The target was soluble inorganic pyrophosphatase from Zea mays.

Target sequence: MSEEDKTAASAEQPKRAPKLNERILSSLSRRSVAAHPWHDLEIGPDAPAVFNVVVEITKGSKVKYELDKKTGLIKVDRVLYSSVVYPHNYGFVPRTLCEDNDPMDVLVLMQEPVVPGSFLRARAIGLMPMIDQGEKDDKIIAVCADDPEYRHYNDISELSPHRLQEIKRFFEDYKKNENKEVAVDAFLPATTAREAIQYSMDLYAQYILQSLRQ

Starting minibinder sequence: QTFLEQLKEIMEKYAKKILELADDYFESVYNYLLLRDAFMNYAKNHPMSDKDKKAYDEVEALWKKLQ

Modelled complex:
Amino acid sequence: MSEEDKTAASAEQPKRAPKLNERILSSLSRRSVAAHPWHDLEIGPDAPAVFNVVVEITKGSKVKYELDKKTGLIKVDRVLYSSVVYPHNYGFVPRTLCEDNDPMDVLVLMQEPVVPGSFLRARAIGLMPMIDQGEKDDKIIAVCADDPEYRHYNDISELSPHRLQEIKRFFEDYKKNENKEVAVDAFLPATTAREAIQYSMDLYAQYILQSLRQ
Amino acid sequence: QTFLEQLKEIMEKYAKKILELADDYFESVYNYLLLRDAFMNYAKNHPMSDKDKKAYDEVEALWKKLQ
Repeated sequence: MSEEDKTAASAEQPKRAPKLNERILSSLSRRSVAAHPWHDLEIGPDAPAVFNVVVEITKGSKVKYELDKKTGLIKVDRVLYSSVVYPHNYGFVPRTLCEDNDPMDVLVLMQEPVVPGSFLRARAIGLMPMIDQGEKDDKIIAVCADDPEYRHYNDISELSPHRLQEIKRFFEDYKKNENKEVAVDAFLPATTAREAIQYSMDLYAQYILQSLRQ
Repeated sequence: QTFLEQLKEIMEKYAKKILELADDYFESVYNYLLLRDAFMNYAKNHPMSDKDKKAYDEVEALWKKLQ
């Protein structure tokens, strides 16, 4: 075969860590060193009802992690000033785009915290409309489809009002010591959440079309 | 041109680069697969006109050719 025994499939990397050199570094500069979870992970065959979520922030975290759009890594944005922590695992839906040029955000209800950078299957059960410093910043409320305790919920109306109040209070308050204003409206049903996800999928498709048309 | 037809045209561009083993082969494979995912998700979840149905059939024929 040719000089391009460098086909990605068979000769990609030796079993031990290779020495970094200009050719390897040049390849990395054209592609992420790691997968870029926003673009490289499929949303899933059953979207917008069931979809993959990349977890950015683990349940119970006071650290606000976020996707670094340039590198694809999950980076520390800040430690929250307040005494509150994220009430559930939180992340984004791959291959979606919202009006703020970020992927769609999701709060995932499940029994256990999961490691930032992991992904899971989620089912949308509702939408939390939110205004963050004057900008629309709606969140999908979902359950982990593979969590036996939560996988039976189909709509946000099936959750106790107490759980909804805790989620609402967290988002209203978590920036308060940063002097930033957040308003959370009434939760909307799963049908509205699925429509929002579909819209964000369509915006992402338009973005890819425009970006690659050149 | 419909949205699906626009996606198909760009997919054809990258498919040509793939078949030619162009210098940007790996980038072209990535871009083609990304566009195909967008195309198929859109087609699955939106009504298709006759033009869209034709574009869909052409994309599937192109997929067979690339495999």

All structures and effects on binding described here were computed, not measured in an experiment.

Round 1 made the replacements F3I, I10E and W63F in the starting binder, the first parent, and predicted binding was greatly reduced. In the binder's first helix, F3 had rested against target A205, Q206 and L209, and I10 against target L209, L212 and R213. W63, in the third helix, had no lasting contact. The variant could not be placed reliably on the target, so lost nonpolar packing was only a plausible cause.

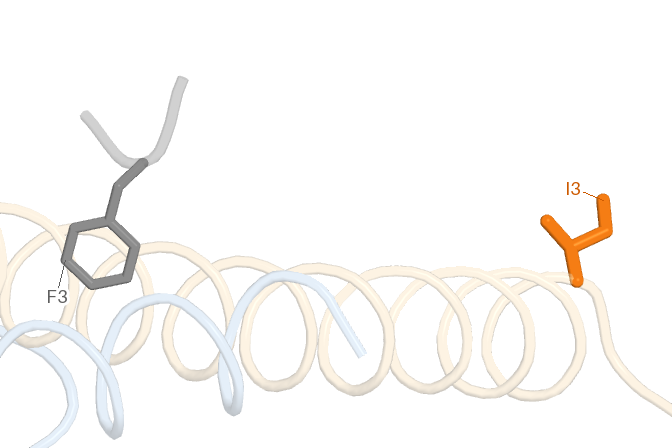
F3I, with the parent laid onto the new pose and no target residue near enough to draw; close-ups show old side chains in gray, new ones in orange and target residues in blue. Here and below, any dashes link polar atoms that lie close in one sampled model; a bond that most other predictions lack is treated as absent in the text.

Round 2 tried Q6E, which was predicted to bind worse. The glutamine had touched target L209 and hydrogen-bonded to target R213. Glutamate kept the packing and formed a salt bridge with that arginine, while other contacts appeared elsewhere. These apparently favorable changes did not explain the loss.

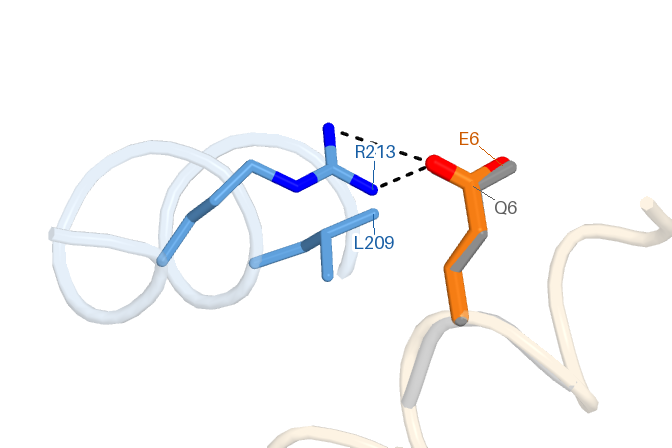
Q6E beside target L209 and R213, with the parent laid onto the new pose.

Round 3 combined Y14L, L34S and A38I, and the design ranked lower. In the second helix, L34 had lain against target R95 and I208, whereas serine only grazed R95. I38 reached beyond target A205 to Y204 and I208, position 14 lost a faint contact with target L212, and the binder shifted. Shrinking L34 to a small polar residue may have cost more than the added bulk at 38 returned.

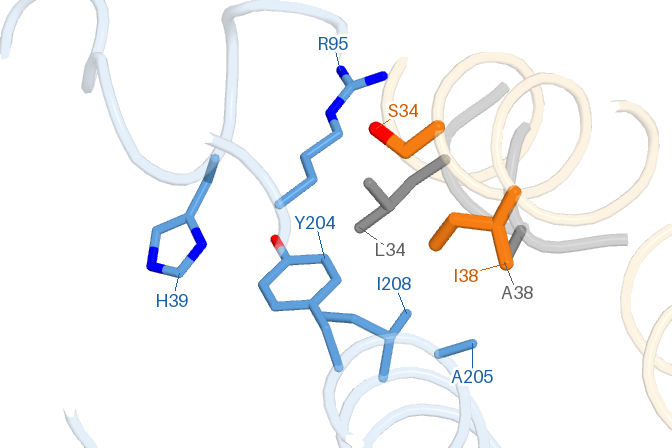
A38I and L34S with target H39, R95, Y204, A205 and I208.

Round 4 introduced D23S, L33R and A38L. Predicted binding improved, and this became the parent. Where alanine had met only target A205, L38 also covered Y204 and I208, a largely nonpolar patch suited to leucine. Binder S23 brushed target R23, and R33 found no steady partner. The wider packing at 38 was a likely contributor, although no variant isolated it.

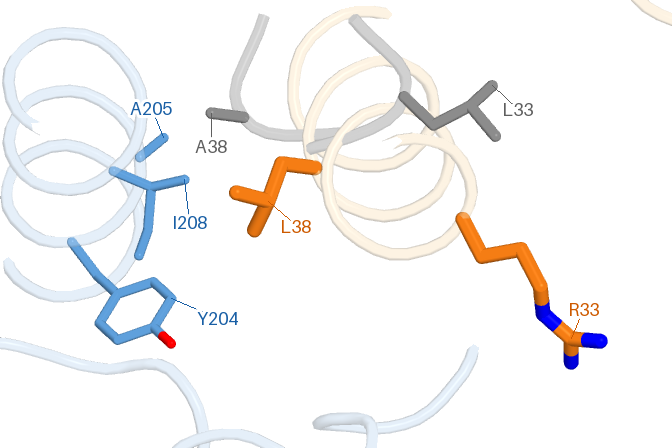
A38L and L33R with target Y204, A205 and I208.

With Q6D and Y30D, round 5 gave a design predicted to bind better, and both were carried forward. D6 stayed against target L209 and R213 and turned the hydrogen bond to R213 into a salt bridge. D30 gave up the tyrosine's packing and hydrogen bond with target D40. Glutamate at 6 had also formed that bridge yet ranked lower, so any benefit from D6 presumably depended on its shorter reach or the changed parent as well as its charge.

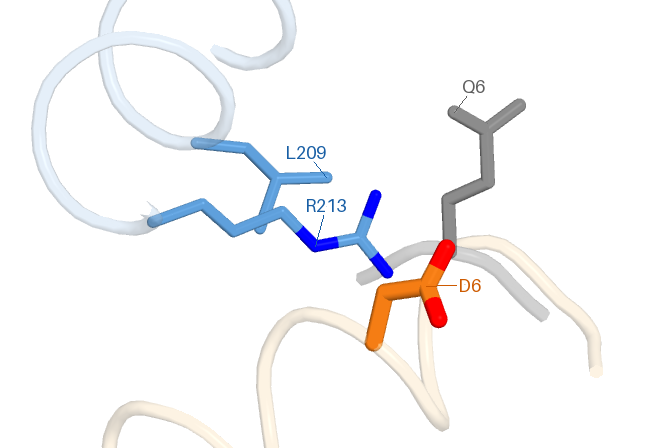
Q6D beside target L209 and R213.

Round 6 tested A22S, which ranked slightly higher and became the parent. Neither residue at this loop position held a contact with the target. The binder settled differently, but no direct interaction accounted for the small gain.

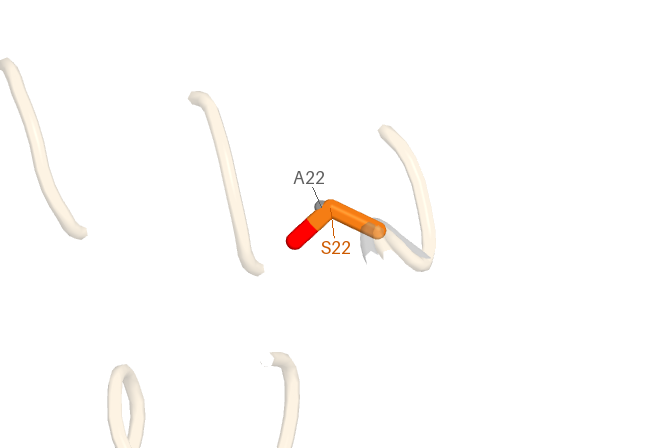
A22S, with the parent laid onto the new pose and no target residue close enough to show.

Round 7 made F3I alone, and the design was far less likely to bind, by the model. The phenylalanine ring had spanned target A205, Q206 and L209, while isoleucine only skimmed the latter two. Binder L38, Y42 and N45 also lost packing with target A205, D202 and Q198, respectively. Being hydrophobic was apparently not enough at position 3, where a broad, flat ring covered surface that a shorter, branched side chain missed.

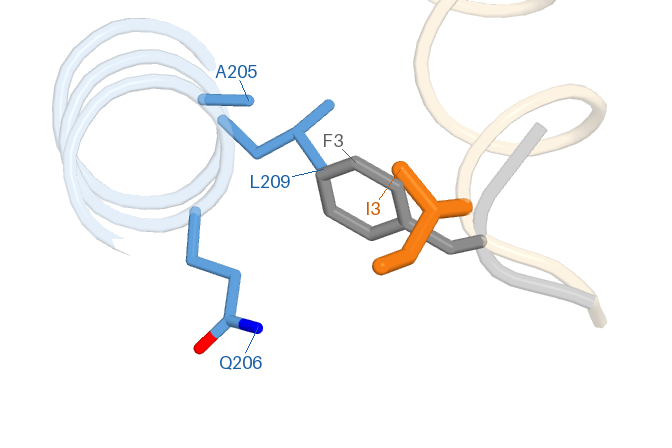
F3I with target A205, Q206 and L209.

In round 8, D57E left predicted binding essentially unchanged and was not kept. The replacement preserved the charge at a third-helix position where neither side chain engaged the target.

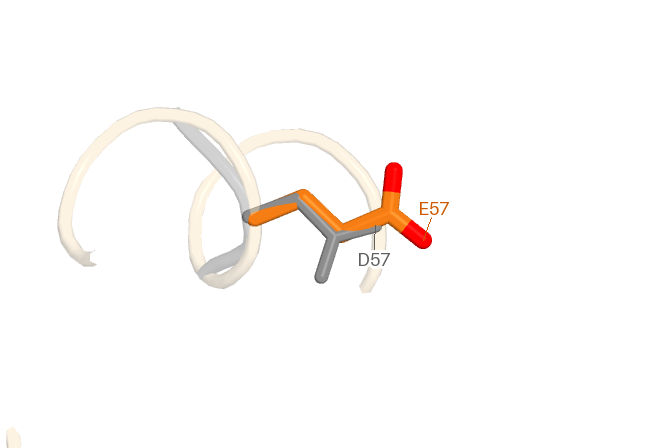
D57E, with no target residue within drawing distance.

Round 9 brought together F3W, D30E and L38I, and the result ranked far lower. W3 and I38 met the same target residues as their predecessors. D30, which in the parent's pose paired with target R30, gave way to a glutamate paired with target R31. Meanwhile binder D6 lost its salt bridge to target R213, and L7 left target L209. The larger tryptophan may have unseated the first helix, but the three effects could not be separated.

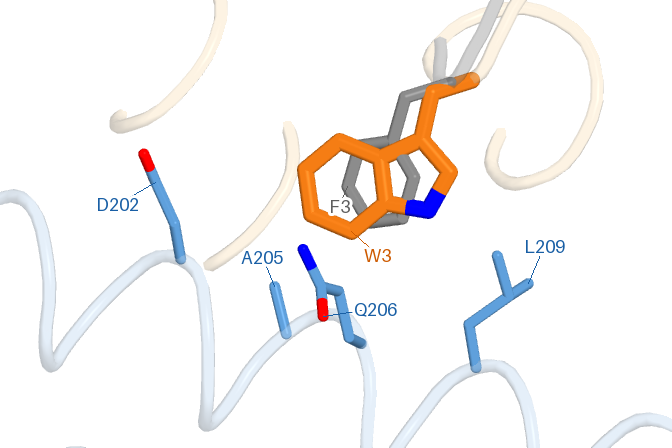
F3W with target D202, A205, Q206 and L209.

Round 10 tried D30E, L34E and L38V, which sharply reduced predicted binding. E30 kept the salt bridge to target R30, and the smaller V38 no longer reached target I208. E34 lay against target H39, R95 and I208, with a salt bridge to target R23 and a hydrogen bond to Y204. Partly burying a carboxylate strips away its water, a cost these new bonds may not have repaid.

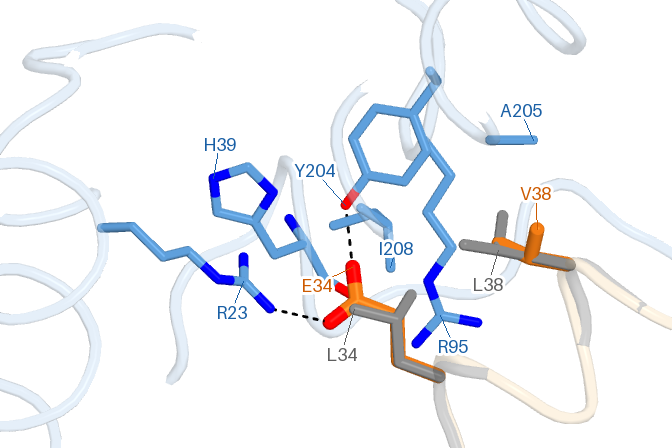
L34E and L38V with target R23, H39, R95, Y204, A205 and I208, the parent laid onto the new pose.

In round 11, L21G slightly improved predicted binding and was adopted. This loop position had no stable target contact before or after. Glycine allows backbone angles that leucine disfavors and may have permitted the accompanying shift in pose, though the contacts offered no explanation.

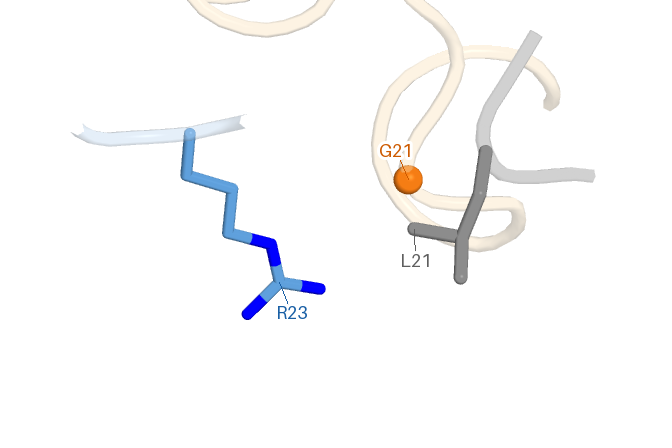
L21G with target R23.

Round 12 combined G21E, S22Q and F26L, and the variant was predicted to bind worse. Binder F26 had leaned on target R23. In the shifted pose, E21 formed a salt bridge with that arginine, L26 moved to target S27, R30 and R31, and Q22 remained without a partner. Losing the ring, the flexible glycine or binder N45's packing against target Q198 could each have mattered.

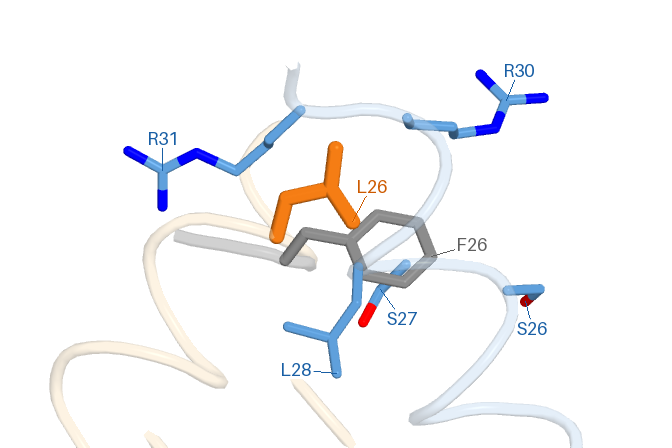
F26L with target S26, S27, L28, R30 and R31, the parent laid onto the new pose.

Round 13 paired I10E with L38A and ranked about level with the parent, which stayed. I10 had touched target R213, and E10 added a salt bridge to it along with packing on target L209. A38 retained only target A205, giving up Y204 and I208. A gain at 10 may have offset a loss at 38, or neither may have mattered much in the altered pose.

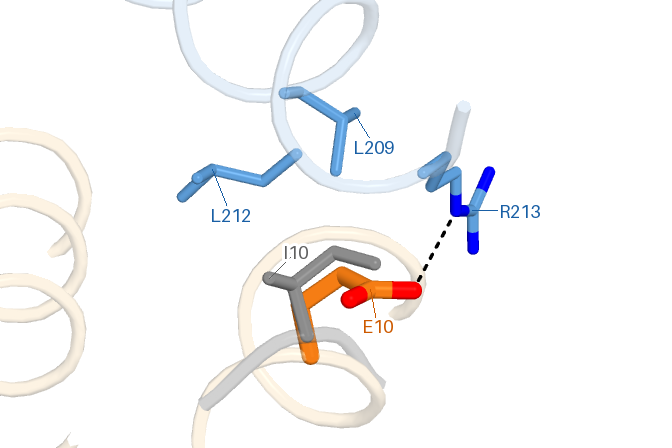
I10E with target L209, L212 and R213.

Round 14 tested G21R, with no appreciable change in predicted binding, so glycine remained. Unlike glycine, R21 touched target T7 and made a backbone hydrogen bond to it. That arginine served about equally well argued against a strict need for glycine's flexibility.

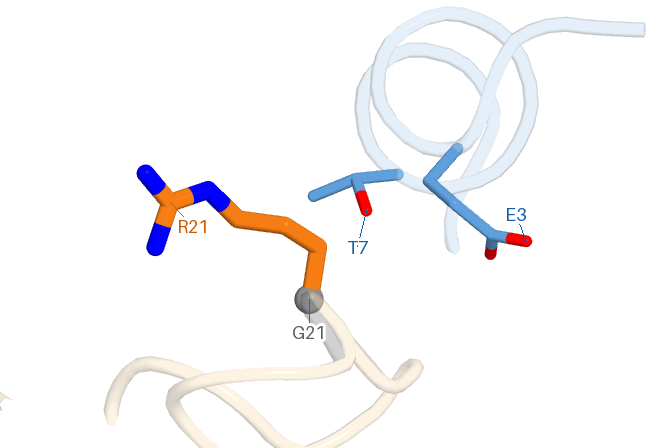
G21R with target E3 and T7.

After Y25Q in round 15, the design was about as likely to bind as the parent, by the model, and was set aside. The tyrosine had no steady partner, whereas glutamine met target A17 as the binder shifted. This extra contact seemed to be worth little.

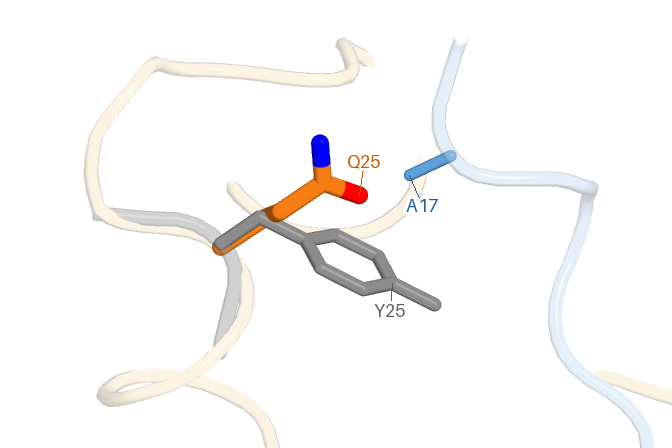
Y25Q beside target A17.

Round 16 restored a starting residue with D30Y. Predicted binding was about the same, and D30 was retained. The aspartate had no persistent contact in this parent, while tyrosine lay against target V33 and D40 and regained its hydrogen bond to D40. Such tolerance pointed toward Q6D as the source of the gain in round 5, although the parent had changed since then.

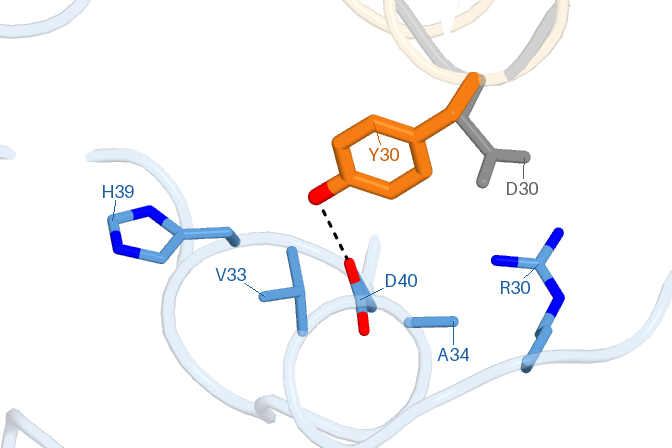
D30Y with target R30, V33, A34, H39 and D40, the parent laid onto the new pose.

Round 17 applied F3I to the current parent, and the design ranked lower. Isoleucine again made only glancing contact with target Q206 and L209 and did not reach A205. As the pose moved, binder I10 lost target R213 and L38 lost target A205. The drop was smaller than in round 7, but both suggested that the ring helped seat other parts of the interface.

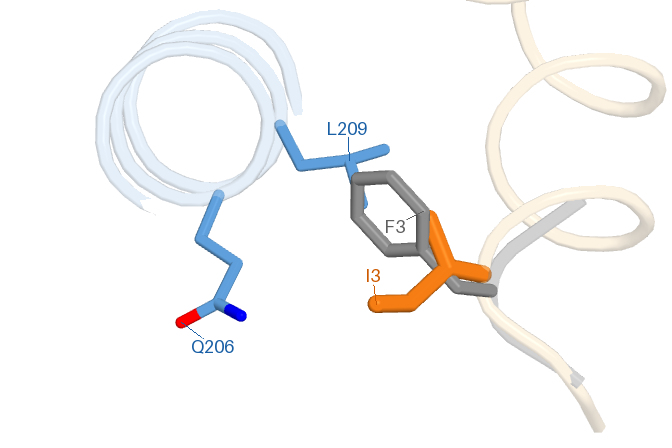
F3I with target Q206 and L209, the parent laid onto the new pose.

The best design was the one from round 11, carrying Q6D, L21G, A22S, D23S, Y30D, L33R and A38L. It was predicted to bind far better than the start, and its interface was modelled with confidence.

Final sequence: QTFLEDLKEIMEKYAKKILEGSSDYFESVDNYRLLRDLFMNYAKNHPMSDKDKKAYDEVEALWKKLQ

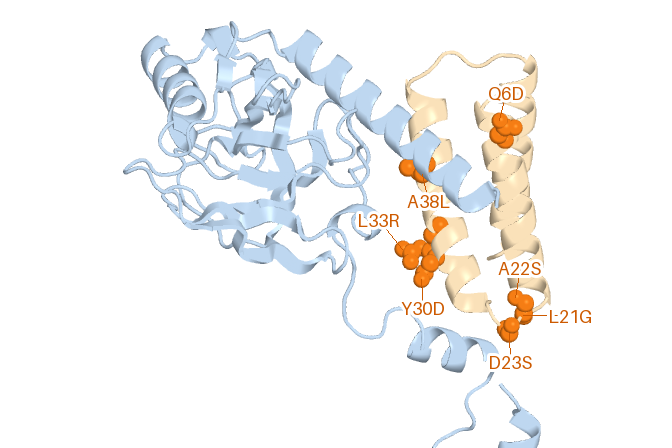
The whole final complex, with the target in pale blue, the binder in pale orange and side chains that differ from the start as orange spheres.

The predictions favored a binder that covered the target helix from Q198 to R213 with well-fitted nonpolar side chains. Phenylalanine at binder position 3, over target A205, Q206 and L209, was the clearest preference. Leucine at 34, against target R95 and I208, and at 38, across target Y204, A205 and I208, had support only from combined replacements, and alanine at 38 was tolerated alongside I10E. Aspartate at 6 appeared to suit target R213.

Other binder residues contributed contacts but were never varied. L7 lay on target L209, N31 and L35 on target L212, and D37 paired with target R95, while N41, Y42, N45 and H46 lined the target's Q198 to D202 stretch. Binder positions 21, 25, 30 and 57 accepted single replacements with little effect.

The predictions disfavored isoleucine at 3 and glutamate at 6, and, less certainly, tryptophan at 3, serine or glutamate at 34, and isoleucine or valine at 38. Added salt bridges and peripheral contacts did not reliably improve predicted binding, so the models favored preserving the nonpolar fit first.